# Substitutions in a minibinder against a Thermotogae thioredoxin domain-containing protein

The target was a thioredoxin domain-containing protein from Thermotogae.

Target sequence: MKEITLRELREVTGLVLVDFFSPGCGVCTAIETKLVAVEKDFPSWKFFKINTVENPAVASEYSVFTVPTIVVQTDGREQKRWSRYFSLEDVIEFLHEIDETEG

Starting binder sequence: MALLVKNMIDSAEREARRFRKKVAKRGTPKARRTLKFIDMYLDLVAEFRSDLRRIVKNGGDLSKLLALKGFVEHAMPAFQVVVAQQ

Predicted complex (target, then binder):
């Protein structure tokens, strides 16, 4: 799973899932591990992770005050987000829903 | 551990409300945008408090308390980024 900066995220288009994390967050690590396993099932999607400690402006630009936070966006527009307590199955279902609608 | 997390949440709320009062006096468009971010943060702090009450009611599971503590410890410095931009 590729790590990018907030600046890089601003330039990305298409189908994007962003995993906002911080170092030392065990829940974030568990989520990332599952996302890596799923990424191969979504070849049209770009899966990125952003270190919120290294990119503090995510608080003021994306209202990311907590981790883990997953943001799904299409062509630079946020479609949905999940924070702290969520089922990754709900995230995966949402990706499939977009694929069916956008495909 | 529950009391420690409660004190952190209380401190986060007091700081945010104190800052909110200072920003609210300004009346500028920038201040209104900052108030929106403060209110989103206060909503998160309220969620932390609700989560703490639920964890304690359900027996005070230490791993859940530690996870909540981690969420609070992350959110507090993230809010300071908003404070610093004002």
């Amino acid at each position: 799973m590729k790590e990018i900066t907030l600046r890089e995220l601003r330039e990305v288009t298409g189908l994007v899932l962003v995993d906002f994390f911080s170092p030392g967050c065990g829940v974030c690590t568990a989520i990332e591990t599952k996302l890596v396993a799923v990424e191969k099932d979504f070849p049209s999607w770009k899966f990125f992770k952003i270190n919120t400690v290294e990119n503090p402006a995510v608080a003021s630009e994306y209202s990311v005050f907590t981790v883990p936070t997953i943001v799904v966006q299409t062509d630079g527009r946020e479609q949905k987000r999940w924070s702290r307590y969520f089922s990754l199955e709900d995230v995966i279902e949402f990706l499939h829903e977009i694929d069916e609608t956008e495909g | 551990m529950a009391l420690l997390v409660k004190n952190m949440i209380d401190s986060a709320e007091r700081e945010a409300r104190r800052f909110r009062k200072k920003v609210a006096k300004r009346g500028t468009p920038k201040a209104r945008r900052t108030l929106k971010f403060i209110d989103m943060y206060l909503d998160l702090v309220a969620e932390f408090r609700s989560d703490l009450r639920r964890i304690v009611k359900n027996g005070g599971d230490l791993s859940k308390l530690l996870a909540l503590k981690g969420f609070v410890e992350h959110a507090m410095p993230a809010f300071q980024v908003v404070v610093a931009q004002q």

Nothing was measured experimentally; all structures and effects on binding were computational predictions.

## 1. V to W at position 82

The starting design, the first reference, could not be placed reliably on the target, so its V82, in helix 3, had no assignable contacts. Substitution with W was predicted to be damaging. The larger side chain produced no dependable binding mode, leaving the cause unclear.

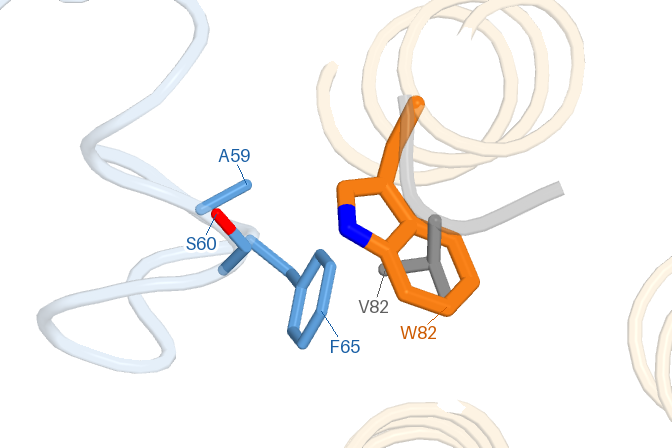
V to W at binder position 82 (old side chain gray, new orange), with target A59, S60 and F65 (blue). Dashes in these pictures mark polar contacts in a single prediction; the text follows the consensus of the predictions, so the two can differ.

## 2. E to W at position 47

An aromatic ring replaced the acid of binder E47, in helix 2, whose partners were likewise undefined. The model rated this mutant damaging. Its placement stayed uncertain, and no contact explained the result.

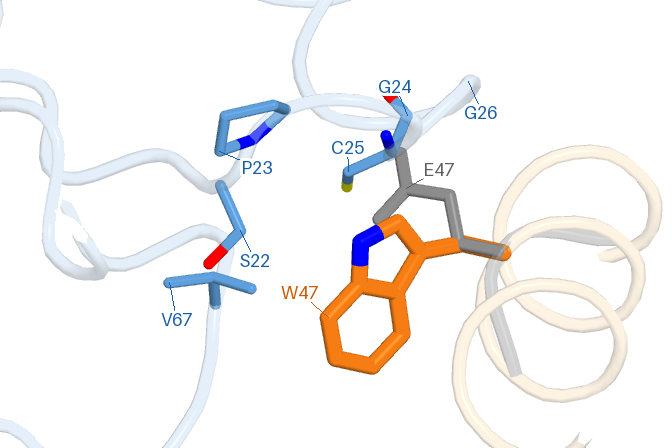
E to W at position 47, with the old binder overlaid on the new pose, near target S22 to G26 and V67.

## 3. L to G at position 68

Binder L68, in helix 3, had no established partner. Removing its side chain was predicted to be damaging. No reliable complex emerged, although glycine generally destabilizes helices and may have done so here.

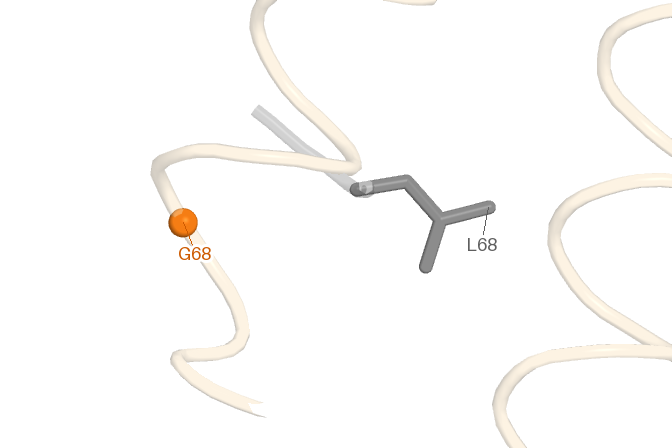
L to G at position 68, with the old binder overlaid on the new pose and no target residue close enough to draw.

## 4. F to Y at position 48

This substitution added a hydroxyl to binder F48, a helix 2 residue with undetermined contacts. The predicted effect was damaging. The interface remained unresolved, so a preference for a nonpolar side chain could only be suspected.

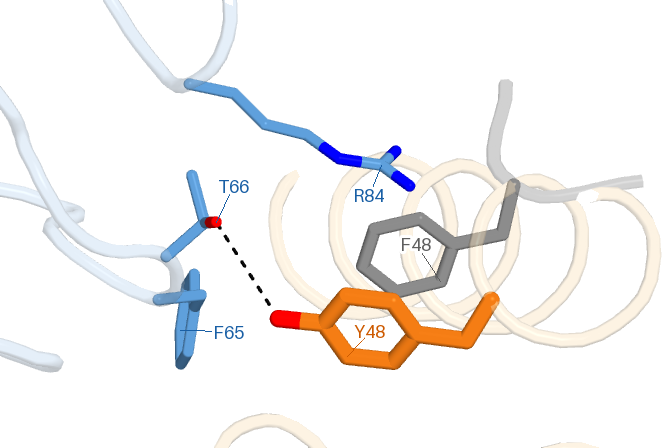
F to Y at position 48, with target F65, T66 and R84.

## 5. L to F at position 68

Binder L68, still without known contacts, was exchanged for an aromatic residue. Like G, F was predicted to be damaging, and the binder again lacked a dependable placement. Since both smaller and larger residues fared worse, leucine may have suited the binder's own fold.

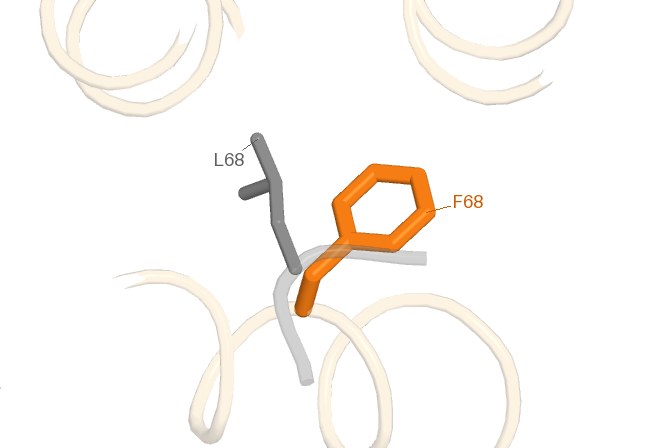
L to F at position 68, with the old binder overlaid on the new pose and no target residue within drawing range.

## 6. L to M at position 44 and F to M at position 79

Flexible methionines replaced binder L44 in helix 2 and F79 in helix 3, neither of which had defined contacts. Together they were predicted to be damaging. Their effects could not be separated or traced to a credible interface, and the starting design remained the reference.

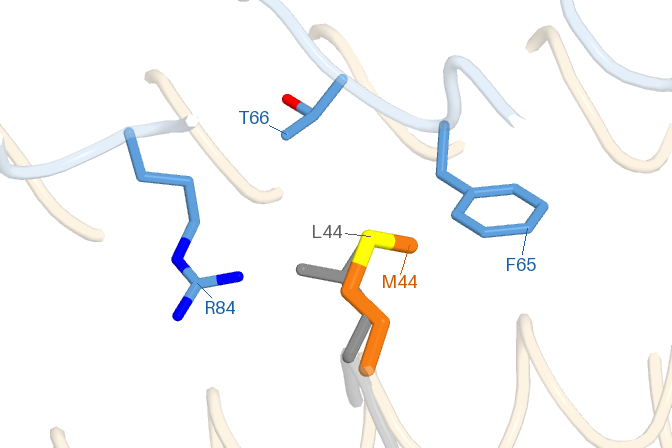
L to M at position 44, with target F65, T66 and R84.

## 7. H to F at position 74

Binder H74, in helix 3, had no assignable partners in the reference. Its replacement by F was predicted to be strongly advantageous, and this mutant became the reference.

The binder now adopted a well-defined position, with F74 against target F65, T66 and V67. A nonpolar ring probably suited this largely hydrophobic loop better than histidine, whose polar nitrogens are costly to bury without hydrogen-bond partners.

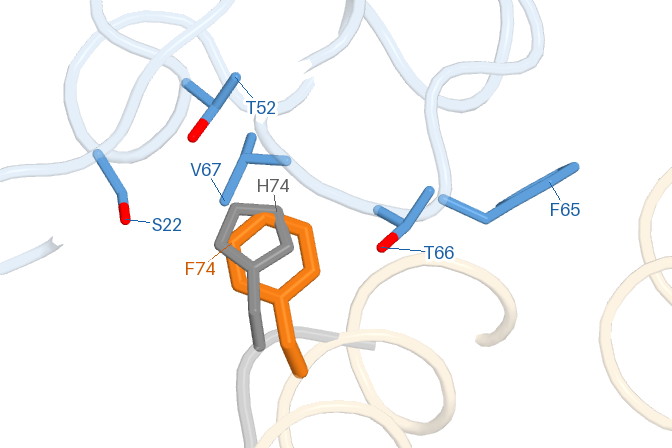
H to F at position 74, with target S22, T52, F65, T66 and V67.

## 8. M to D at position 40 and V to S at position 82

In the new reference, binder M40 in helix 2 lay against target S63 and R81, while binder V82 touched target S60 and F65. Making both polar was predicted to be severely damaging. The defined binding mode disappeared, plausibly through loss of nonpolar contact, although neither substitution was isolated.

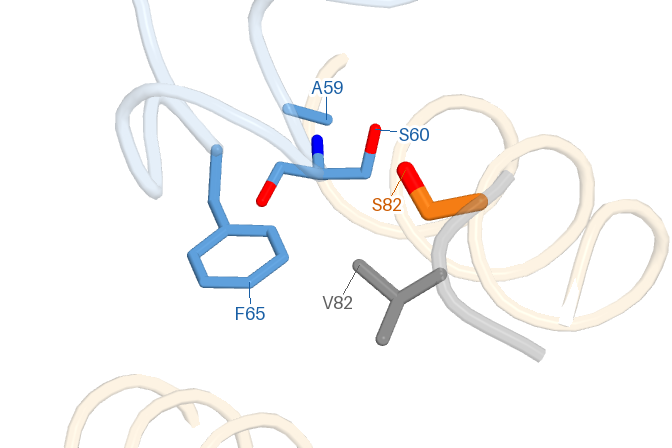
V to S at position 82, with target A59, S60 and F65.

## 9. L to I at position 44 and F to D at position 48

Binder L44 contacted target F65 and T66, and binder F48 rested against target R84. The model found the double substitution severely damaging and no longer placed the binder reliably. Branching near the backbone at position 44, the exchange of a ring for a charge at 48, or both may have disturbed helix 2 packing.

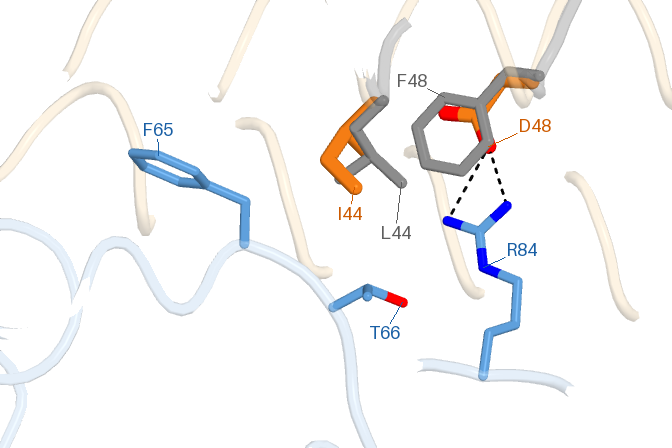
L to I at position 44 and F to D at position 48, with target F65, T66 and R84.

## 10. F to Q at position 74

A polar amide replaced the ring of binder F74, which had covered target F65, T66 and V67. This was predicted to be damaging, and F74 was retained.

Q74 still touched target T66 and hydrogen-bonded to the V67 backbone. Elsewhere, binder A75 gained a backbone hydrogen bond with target F65, but binder F79 lost contact with that residue and binder R33 lost its hydrogen bond to the target S60 backbone. The new interactions apparently did not make up for reduced nonpolar contact around target F65.

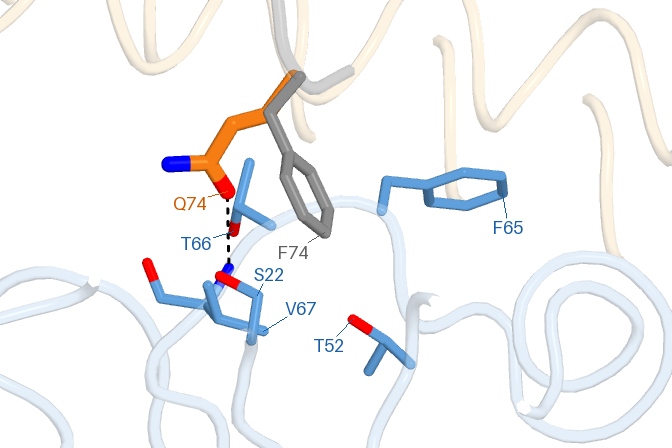
F to Q at position 74, with target S22, T52, F65, T66 and V67.

## 11. E to S at position 47

Binder E47 formed a salt bridge with target R84. A severely damaging effect was predicted for S, and the complex became uncertain. Short and uncharged, serine could not reproduce the ion pair, which probably helped anchor helix 2.

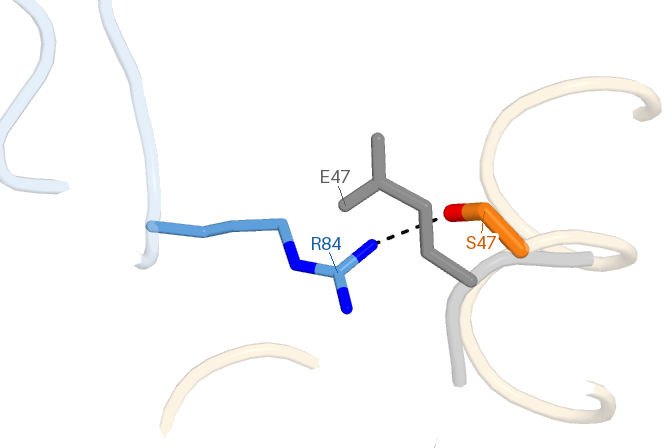
E to S at position 47, with target R84.

## 12. F to D at position 48

Binder F48, the aromatic neighbor of target R84, was now changed alone. The substitution was predicted to be severely damaging, and no dependable placement survived. It was therefore sufficient to account for mutant 9. Although aspartate can pair with arginine, this position seemed to need a broad nonpolar surface, in keeping with the earlier result for Y.

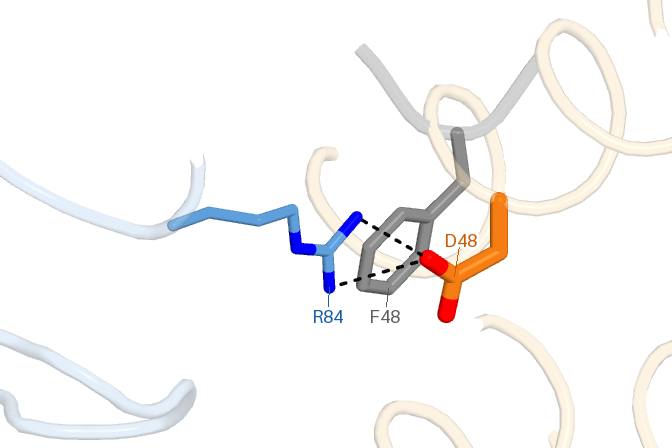
F to D at position 48, with target R84.

## 13. F to L at position 71

From helix 3, binder F71 leaned against target R84 and Y85. Leucine was predicted to be severely damaging and left the binding mode unresolved. Hydrophobicity alone appeared insufficient, perhaps because an aromatic face can attract the charge of arginine whereas an aliphatic chain cannot.

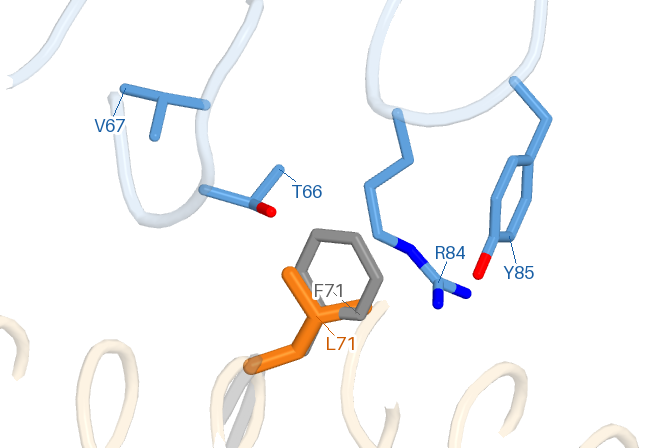
F to L at position 71, with the mutant overlaid on the earlier design's pose, beside target T66, V67, R84 and Y85.

## 14. I to L at position 38 and Y to F at position 41

In binder helix 2, I38 made no persistent contact with the target, whereas Y41 touched target F65. Though chemically conservative, the pair was predicted to be severely damaging. No reliable interface remained to explain why. Loss of the tyrosine hydroxyl or altered packing within the binder could each have contributed.

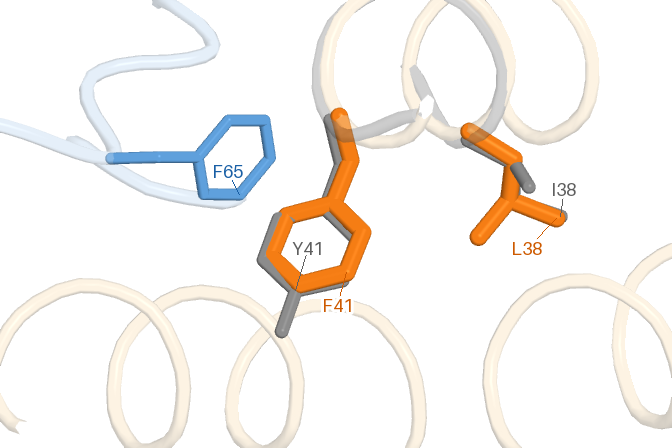
Y to F at position 41 and I to L at position 38, with the mutant overlaid on the earlier design's pose, beside target F65.

## 15. F to E at position 71 and Q to D at position 85

Two acids entered binder helix 3, replacing F71, which contacted target R84 and Y85, and Q85, which hydrogen-bonded to target S60. The combination was predicted to be advantageous, and both were carried into the new reference.

E71 formed a salt bridge with target R84, and D85 rested against target S60. Binder L44 exchanged target T66 for R84, while binder D51 gained contact and a hydrogen bond with target Y85. Charge pairing may have engaged the arginine better than either F or L at position 71, but neither substitution could be credited alone.

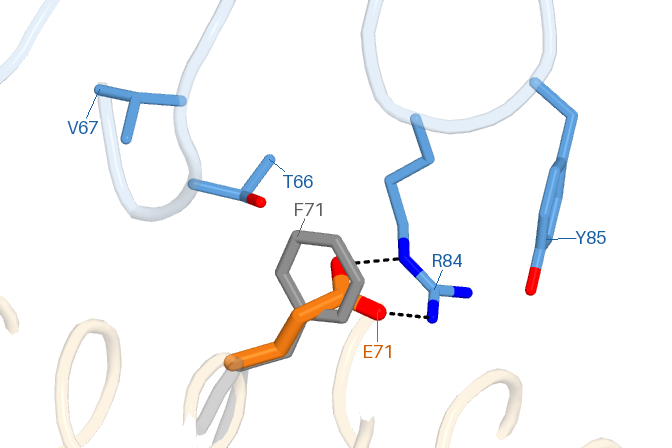
F to E at position 71, with target T66, V67, R84 and Y85.

## 16. D to W at position 85

Binder D85 sat against target S60, near the end of helix 3. The prediction for W was damaging. Tryptophan touched the same serine and gained no further partner, so much of its ring was probably left exposed where a polar residue was better suited.

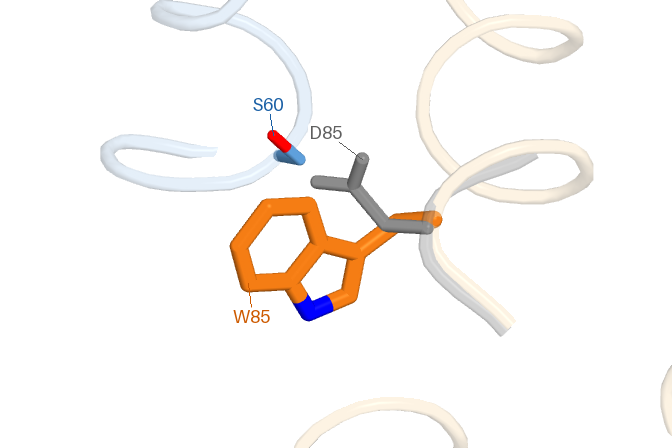
D to W at position 85, with target S60.

## 17. E to D at position 71 and V to A at position 82

Two binder side chains were shortened: E71, paired with target R84, and V82, in contact with target S60 and F65. This mutant was predicted to be damaging, and the reference stood.

D71 kept the salt bridge, and A82 touched target A59 as well as S60 and F65. Binder F37 shifted from target S60, E61 and S63 to F65, and binder L44 regained target T66. The shorter residues may have seated the binder less favorably, but the contacts did not identify which was responsible.

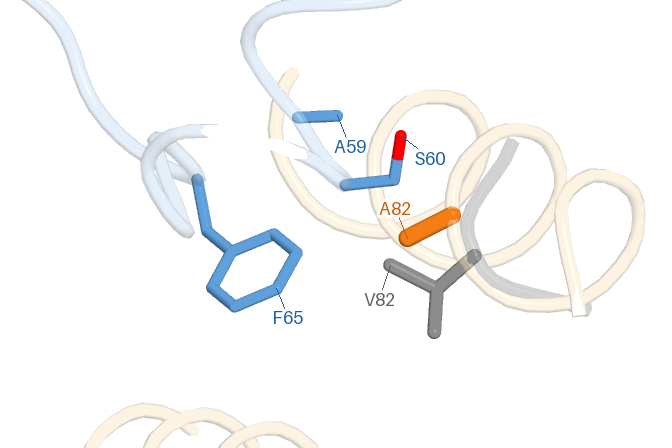
V to A at position 82, with target A59, S60 and F65.

## 18. F to K at position 37

Binder F37, in helix 2, lay across target S60, E61 and S63. Lysine was predicted to be advantageous and was kept.

K37 touched target S60 and hydrogen-bonded to its backbone, while binder V81 lost contact with target P56. A flexible hydrogen-bond donor probably matched this polar patch better than a phenyl ring. No salt bridge with target E61 appeared in the model.

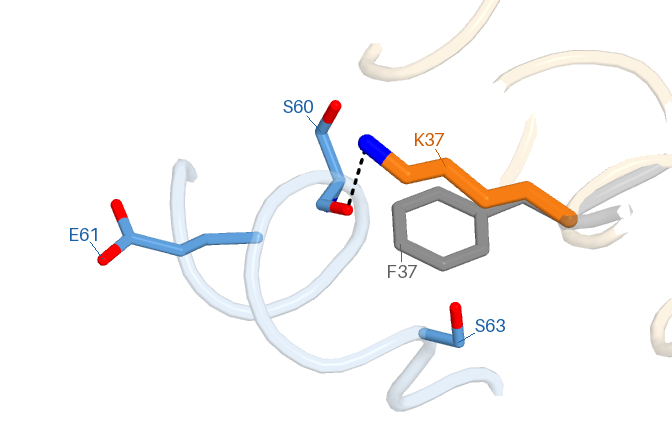
F to K at position 37, with target S60, E61 and S63.

## Final design and interface preferences

Mutant 18 was the best design overall, carrying F to K at position 37, F to E at 71, H to F at 74 and Q to D at 85. Relative to the start, this set was predicted to be strongly advantageous, and its interface was modelled with confidence.

Final binder sequence: MALLVKNMIDSAEREARRFRKKVAKRGTPKARRTLKKIDMYLDLVAEFRSDLRRIVKNGGDLSKLLALKGEVEFAMPAFQVVVADQ

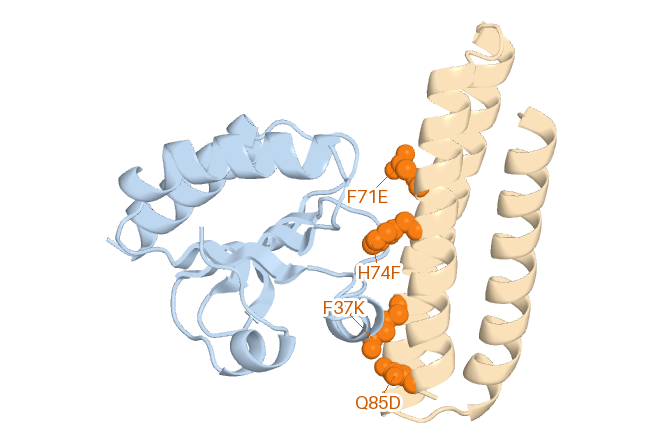
The final complex, with the target pale blue, the binder pale orange and side chains that differ from the start as orange spheres.

The predictions favored a largely nonpolar surface around target F65, supplied by binder Y41, L44, F74, A75, A78, F79 and V82. The clearest preference was at position 74, where F also reached target T66 and V67 and outperformed both H and Q.

At target R84, they favored acids beside nonpolar support. Binder E47, D51 and E71 formed salt bridges with the arginine, binder L44 and F48 lay against it, and D51 also hydrogen-bonded to target Y85. Around target S60, polar side chains were preferred to aromatic ones, with binder K37 and D85 both hydrogen-bonding to it in the final model.

The predictions argued against removing the acid at binder position 47, adding polarity at 48 or 74, and placing L at 71 or W at 85. More tentatively, because the evidence came from paired substitutions or uncertain complexes, they favored leaving binder M40, Y41, L68 and V82 unchanged.